# Mutating a nanobody against a MarR family regulator

The starting design was a 118-residue nanobody, modelled with its framework and CDRs against a helical face of a MarR family transcriptional regulator from a Chloroflexota bacterium. All structures here were computed, and every statement about binding is a prediction from a modelled interface, not a measurement.

Target sequence: MPGQMYDPAIQRAVLEKLARWRQLPEGDLIGMLSPVERLRYRPEALDDLEWDGLIVARDAGDERVVSITEAGEAWLRQRGGIQSEGGGAA

Starting nanobody, numbered sequentially rather than by an antibody scheme: QVQLQESGGGLVQAGGSLRLSCAASAAPLSDMSVGWYRQAPGKERAAAAAAHPGGIVFAADSVKGRFTISRDNAKNTVYLQMNSLKPEDTAVYYCAARDPLRSYDRYWGQGTQVTVSS

Here is the predicted structure of the unmutated complex.
Amino acid sequence: MPGQMYDPAIQRAVLEKLARWRQLPEGDLIGMLSPVERLRYRPEALDDLEWDGLIVARDAGDERVVSITEAGEAWLRQRGGIQSEGGGAA
Amino acid sequence: QVQLQESGGGLVQAGGSLRLSCAASAAPLSDMSVGWYRQAPGKERAAAAAAHPGGIVFAADSVKGRFTISRDNAKNTVYLQMNSLKPEDTAVYYCAARDPLRSYDRYWGQGTQVTVSS
């Protein structure tokens, strides 16, 4: 059985952008990725995050608009280590 | 730890329907995200549908309107009703569950084959 989600680094990058901006059209989200990240990005990464309940996506005409959930923010706090640096003050 | 057992796969003609079941034991599903991934021949495993605590559901665009996920917490079971099946729905369907309070890794079933003939 394949054991990996789609690229975890891309999924983390997506969640980080959404935590900062709260809600983004998919095109804007992709544009905020680094060049290397954009080459690796696949639309299925959003499906995985939505399957996990870390984001919500809705159709807005020609593209999806994506928002982070409370669970997605919690995921970043536990896995990102940002809270351990003191900068998050949480 | 939760253990997942799938059933309901098989061979069906295009336009037909199947219902997959995923029964869980050893832990309740009520506080988990639970649902289905599928892996078509030659492709990577892809998210299909999920049911979250609180009643929120997800369905991938390729199956929206055709697949309906539901859960029955009393039976500790999740169902995937697959209607209007197409040959491109042919895949091994895996039940999966994630407990957001304990781990970000998923628990997986063994998979059930769905084959849709034209």

The nanobody's Y37, A47, A50, F58, A96 and R106 surrounded target W51. Its Y37 also hydrogen-bonded to target D48, while R98 and R106 in CDR3 formed salt bridges with target D52. Each round mutated the best design so far, called the working design.

## Round 1: V34->D and A96->M

With V34->D and A96->M, predicted binding was far weaker, and the complex could not be modelled reliably. Nanobody V34 had grazed target W51, and A96 had rested against it. Methionine may have crowded the tryptophan, or aspartate may have put a charge in a sheltered spot. The pair was dropped.

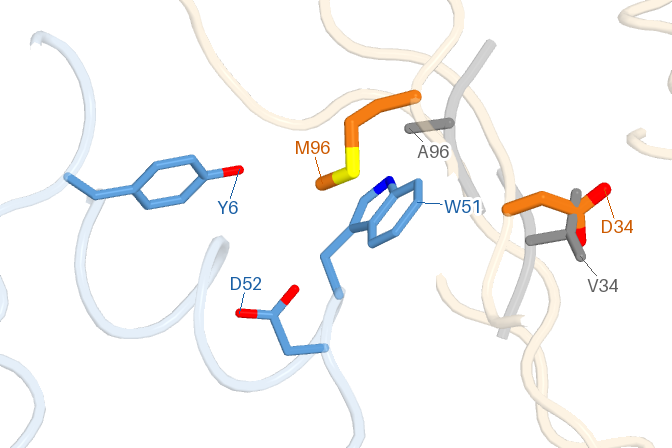
V34->D and A96->M near target Y6, W51 and D52, with old side chains gray, new ones orange and target residues blue. The close-ups each come from a single predicted structure, whose polar contacts are dashed; a bond that most other predictions lack is treated as absent in the text.

## Round 2: G35->W

G35->W ranked far lower and was discarded. The CDR1 glycine had sat just within reach of target W51. With no convincing placement for the variant, the likeliest reading is that the large ring claimed space the target's tryptophan needed.

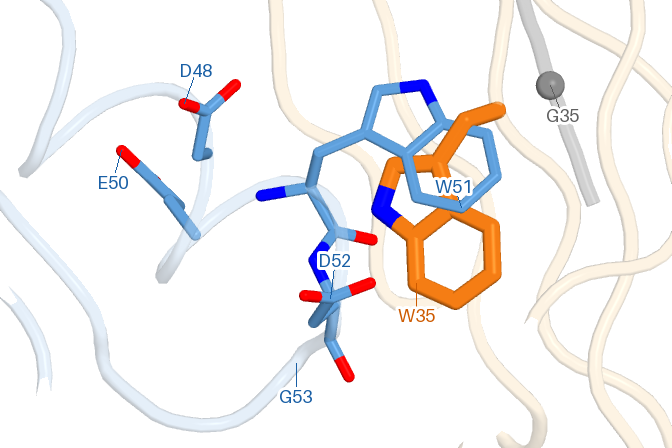
G35->W laid onto the earlier pose, near target D48, W51 and D52.

## Round 3: S33->N

Predicted affinity rose with S33->N, which entered the working design. The CDR1 serine had only brushed target W51 and D52, whereas asparagine hydrogen-bonded to the D52 backbone, probably thanks to its longer reach. Nanobody W108 also gained contact with target M5.

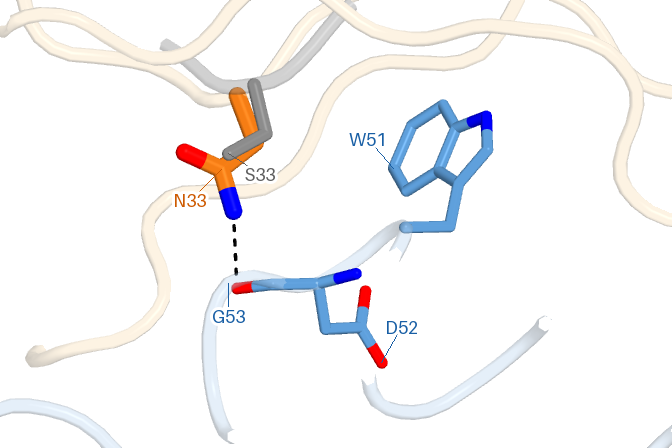
S33->N beside target W51, D52 and G53.

## Round 4: F58->W and P100->V

F58->W and P100->V together were predicted to strengthen binding, and both were kept. In CDR2, tryptophan preserved phenylalanine's contacts with target D47, E50 and W51 and added a hydrogen bond to E50, which a phenyl ring cannot offer. In CDR3, valine settled against target D52 and L54, which proline had scarcely reached. Either mutation could have supplied the gain.

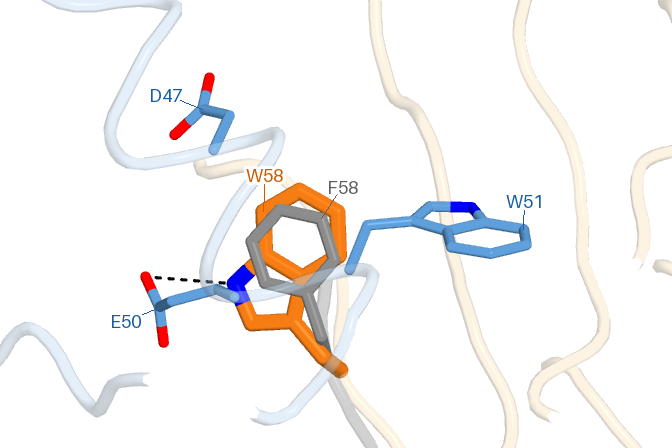
F58->W against target D47, E50 and W51.

## Round 5: S103->W

S103->W left predicted affinity about the same and was not retained. The CDR3 serine had skimmed target R79. The tryptophan variant made a backbone hydrogen bond there, but nanobody N33 lost one to the backbone of target W51, so the changes may have cancelled.

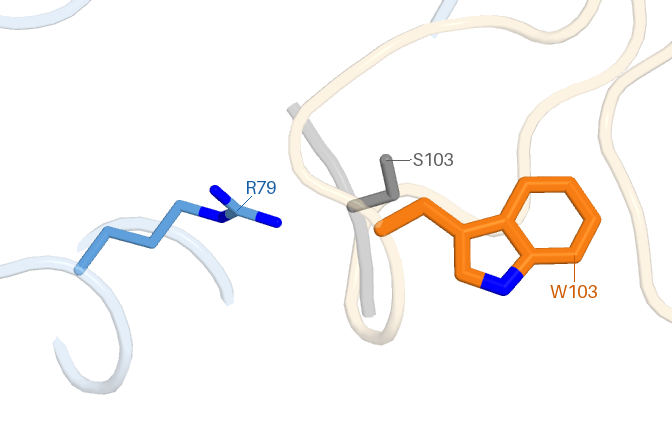
S103->W beside target R79.

## Round 6: W58->D

Predicted affinity fell sharply with W58->D, and no dependable pose emerged. The nanobody's tryptophan had covered target D47, E50 and W51. Aspartate gave up that broad surface and presumably brought a negative charge next to the acidic side chains. W58 stayed.

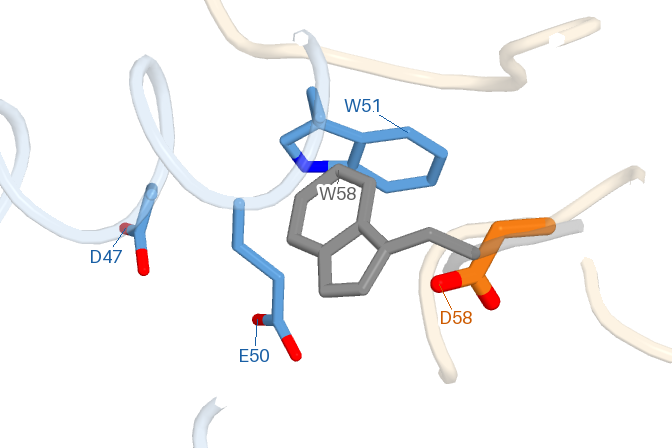
W58->D near target D47, E50 and W51.

## Round 7: H52->K

H52->K ranked much lower, leaving the nanobody's placement uncertain. The CDR2 histidine had hydrogen-bonded to the backbone of target E50 and W51 and leaned on G53. A long, flexible lysine may have been unable to reproduce that close fit, however attractive its charge looked on an acidic surface. It was rejected.

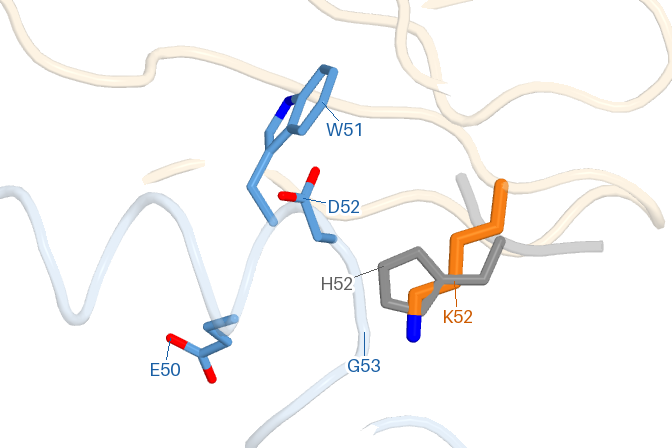
H52->K near target E50, W51, D52 and G53.

## Round 8: N33->R and V100->D

The combination of N33->R and V100->D was predicted to weaken binding greatly and was abandoned. Nanobody N33 had bonded to the backbone of target W51 and D52, and V100 had lain against target D52 and L54. Arginine may have been too long, or aspartate repelled by D52, but there was no trustworthy model to show it.

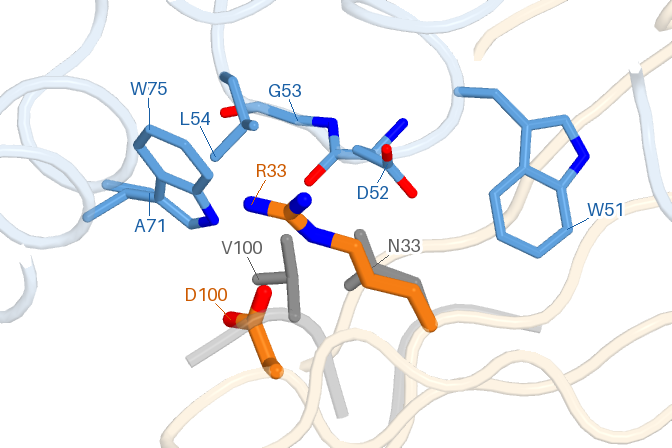
N33->R and V100->D laid onto the earlier pose, near target W51, D52 and L54.

## Round 9: H52->Q, I56->G and L101->F

H52->Q, I56->G and L101->F ranked higher as a set and joined the working design. In CDR3, phenylalanine kept leucine's contacts with target A74 and W75, extended to Q78 and made a backbone hydrogen bond with R79. Nanobody R98 also gained a hydrogen bond to target Q11, and V100 reached target W75.

In CDR2, glutamine retained histidine's contact with target G53 and its bond to the E50 backbone, though not the one to W51. Position 56 made no lasting contact before or after. The larger ring is a plausible source of the gain, but this round could not isolate it.

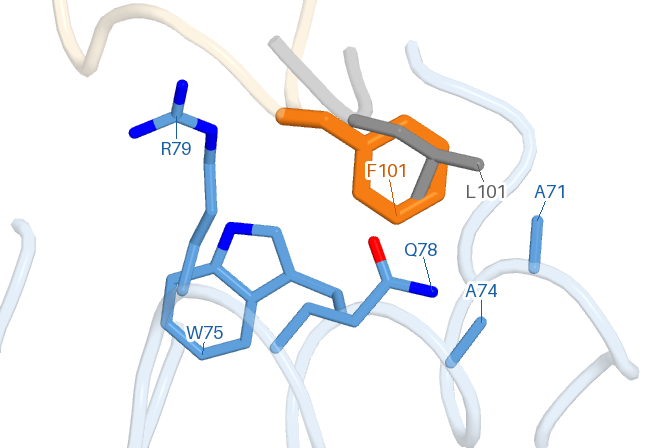
L101->F against target A74, W75, Q78 and R79.

## Round 10: N33->Y and Y104->D

Predicted binding was weaker with N33->Y and Y104->D, so neither was adopted. Tyrosine at nanobody position 33 touched target W51, D52 and G53 but lacked asparagine's bond to the D52 backbone. Aspartate at 104 traded ring contacts with target P8 and W75 for a salt bridge to R79. Nanobody Q52 and R98 lost hydrogen bonds too, and the new charge pair apparently did not cover the losses.

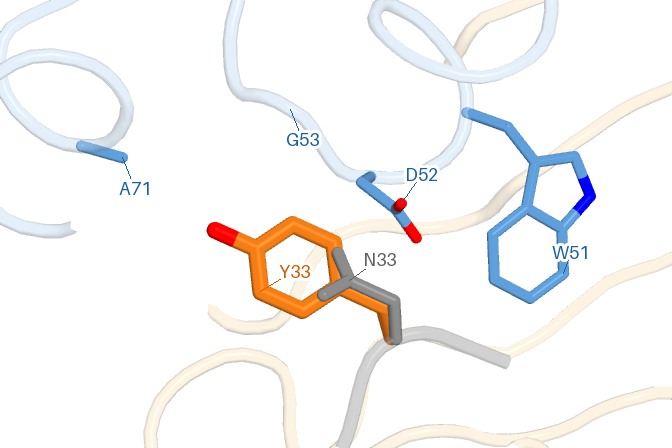
N33->Y near target W51, D52 and G53.

## Round 11: V34->A

V34->A made little difference to predicted binding, and valine was left in place. Both nanobody side chains had only marginal contact with target W51, suggesting that valine's extra bulk contributed little to the interface.

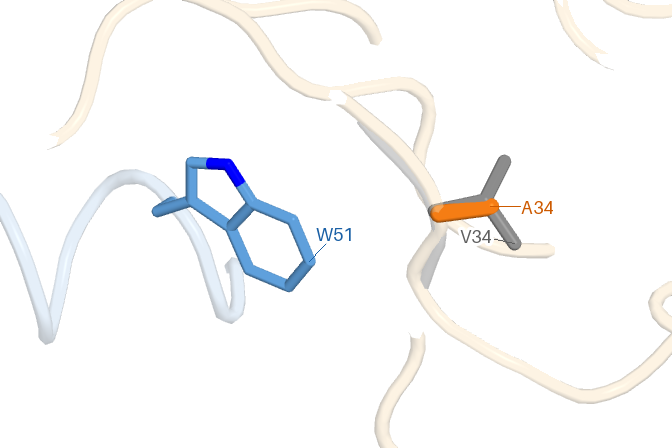
V34->A near target W51.

## Round 12: F101->I

With F101->I, predicted affinity was lower, so phenylalanine remained. Isoleucine only brushed target A71, A74, Q78 and R79, losing the W75 contact and the backbone bond with R79. Nanobody R98 and V100 also let go of target Q11 and W75, respectively. The flat ring probably fitted this helix better than a compact, branched side chain.

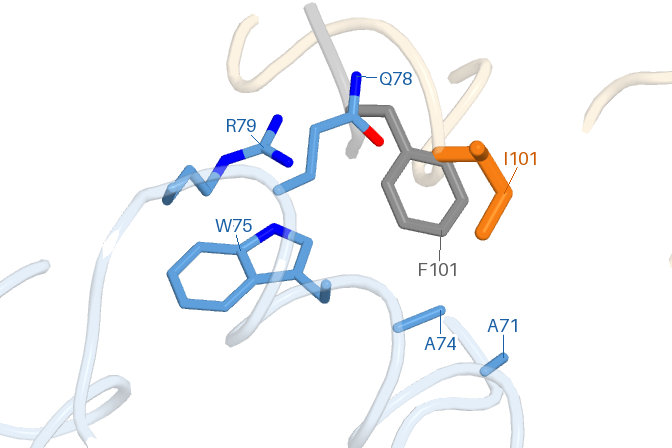
F101->I near target A74, W75, Q78 and R79.

## Round 13: V34->I and R102->L

V34->I with R102->L ranked about level with the working design and was not carried forward. Before and after, nanobody position 34 just grazed target W51, as 102 did target R79. Both seemed peripheral to the contact surface.

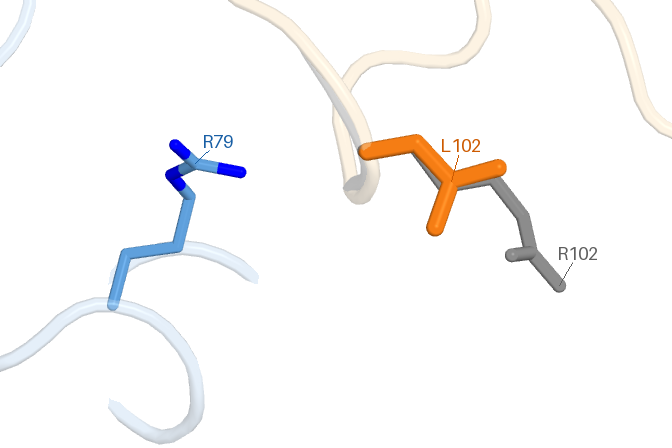
R102->L near target R79.

## Round 14: W58->L and Y104->E

Predicted affinity fell steeply with W58->L and Y104->E, which were set aside without a credible pose. The nanobody had lost the ring covering target D47, E50 and W51 along with the one resting on target P8 and W75. Either loss might have been responsible.

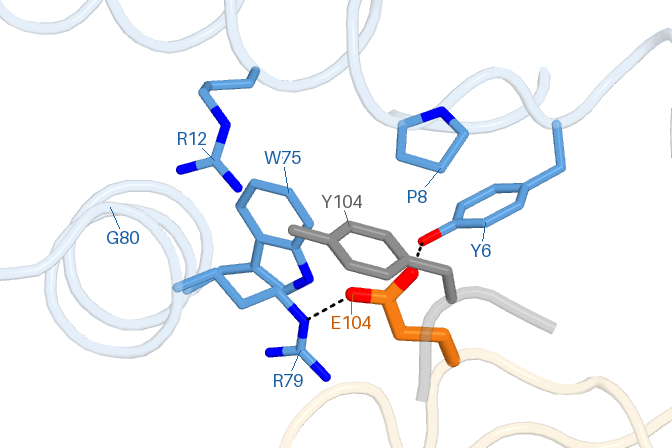
Y104->E near target P8, W75 and R79.

## Round 15: A97->P

A97->P was predicted to weaken binding severely, and alanine was retained. Its slight contact with target W51 did not explain this, and the variant could not be placed with confidence. Proline, rigid and lacking a backbone NH, may have distorted the strand leading into CDR3.

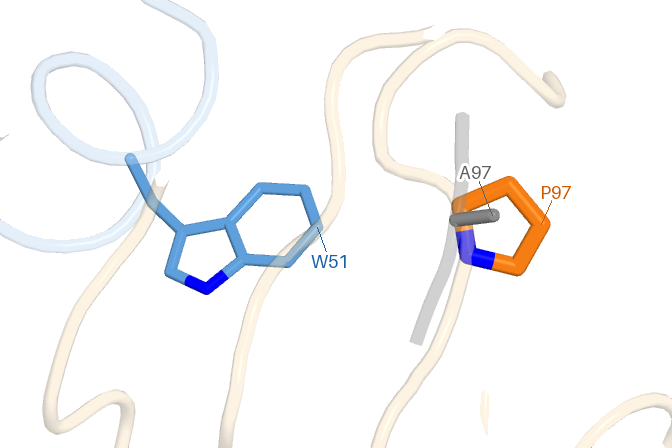
A97->P laid onto the earlier pose, near target W51.

## Round 16: R98->I

R98->I ranked lower and was not kept. The CDR3 arginine had formed a salt bridge with target D52 and hydrogen bonds to Y6 and Q11. Isoleucine lay against target W51 and D52, but its nonpolar side chain could replace none of those bonds, which probably explains the decline.

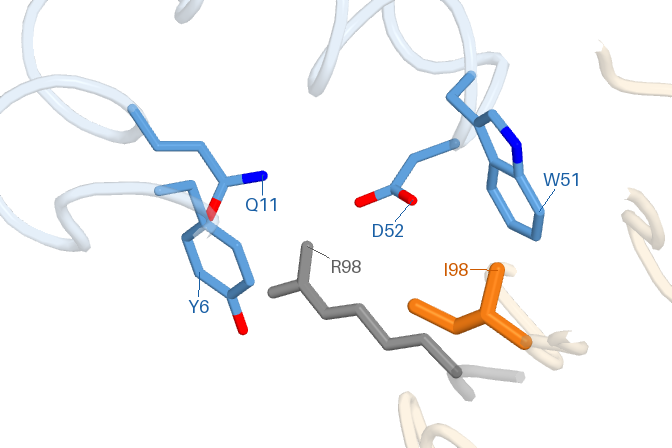
R98->I near target Y6, Q11, W51 and D52.

## The final design

The best design came from round 9 and carried S33->N, H52->Q, I56->G, F58->W, P100->V and L101->F. It ranked far higher than the start, with a confidently modelled interface.

Final nanobody: QVQLQESGGGLVQAGGSLRLSCAASAAPLSDMNVGWYRQAPGKERAAAAAAQPGGGVWAADSVKGRFTISRDNAKNTVYLQMNSLKPEDTAVYYCAARDVFRSYDRYWGQGTQVTVSS

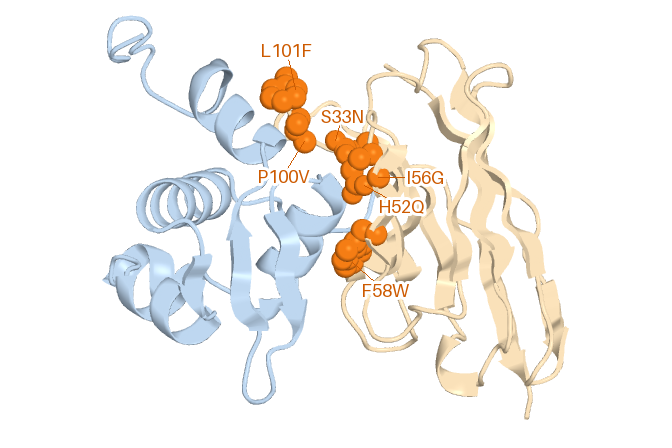
The final complex, with the target pale blue, the nanobody pale orange and side chains that differ from the start as orange spheres.

## What this target wants

The predictions favor a close fit around target W51, with room left by the nanobody's G35 and alanines at 47, 50 and 96, and aromatic walls from Y37 and W58. The exposed backbone from target E50 to D52 suits moderate-sized hydrogen-bond donors, such as nanobody N33 and Q52. The side chain of target D52 is well matched by arginines at nanobody positions 98 and 106.

On the neighbouring surface, the models favor nonpolar CDR3 residues: V100 against target L54 and W75, F101 along target A74, W75 and Q78, and Y104 over target P8 and W75. The preferences at 100 and 104 are less certain, because those positions never changed alone.

The predictions argue against bulk at nanobody position 35, lysine at 52, aspartate at 58, proline at 97 and isoleucine at 98 or 101. Acids at 34, 100 and 104 are also suspect, though each came with another mutation. Nonpolar swaps at 34, 102 and 103 were tolerated but offered no predicted gain.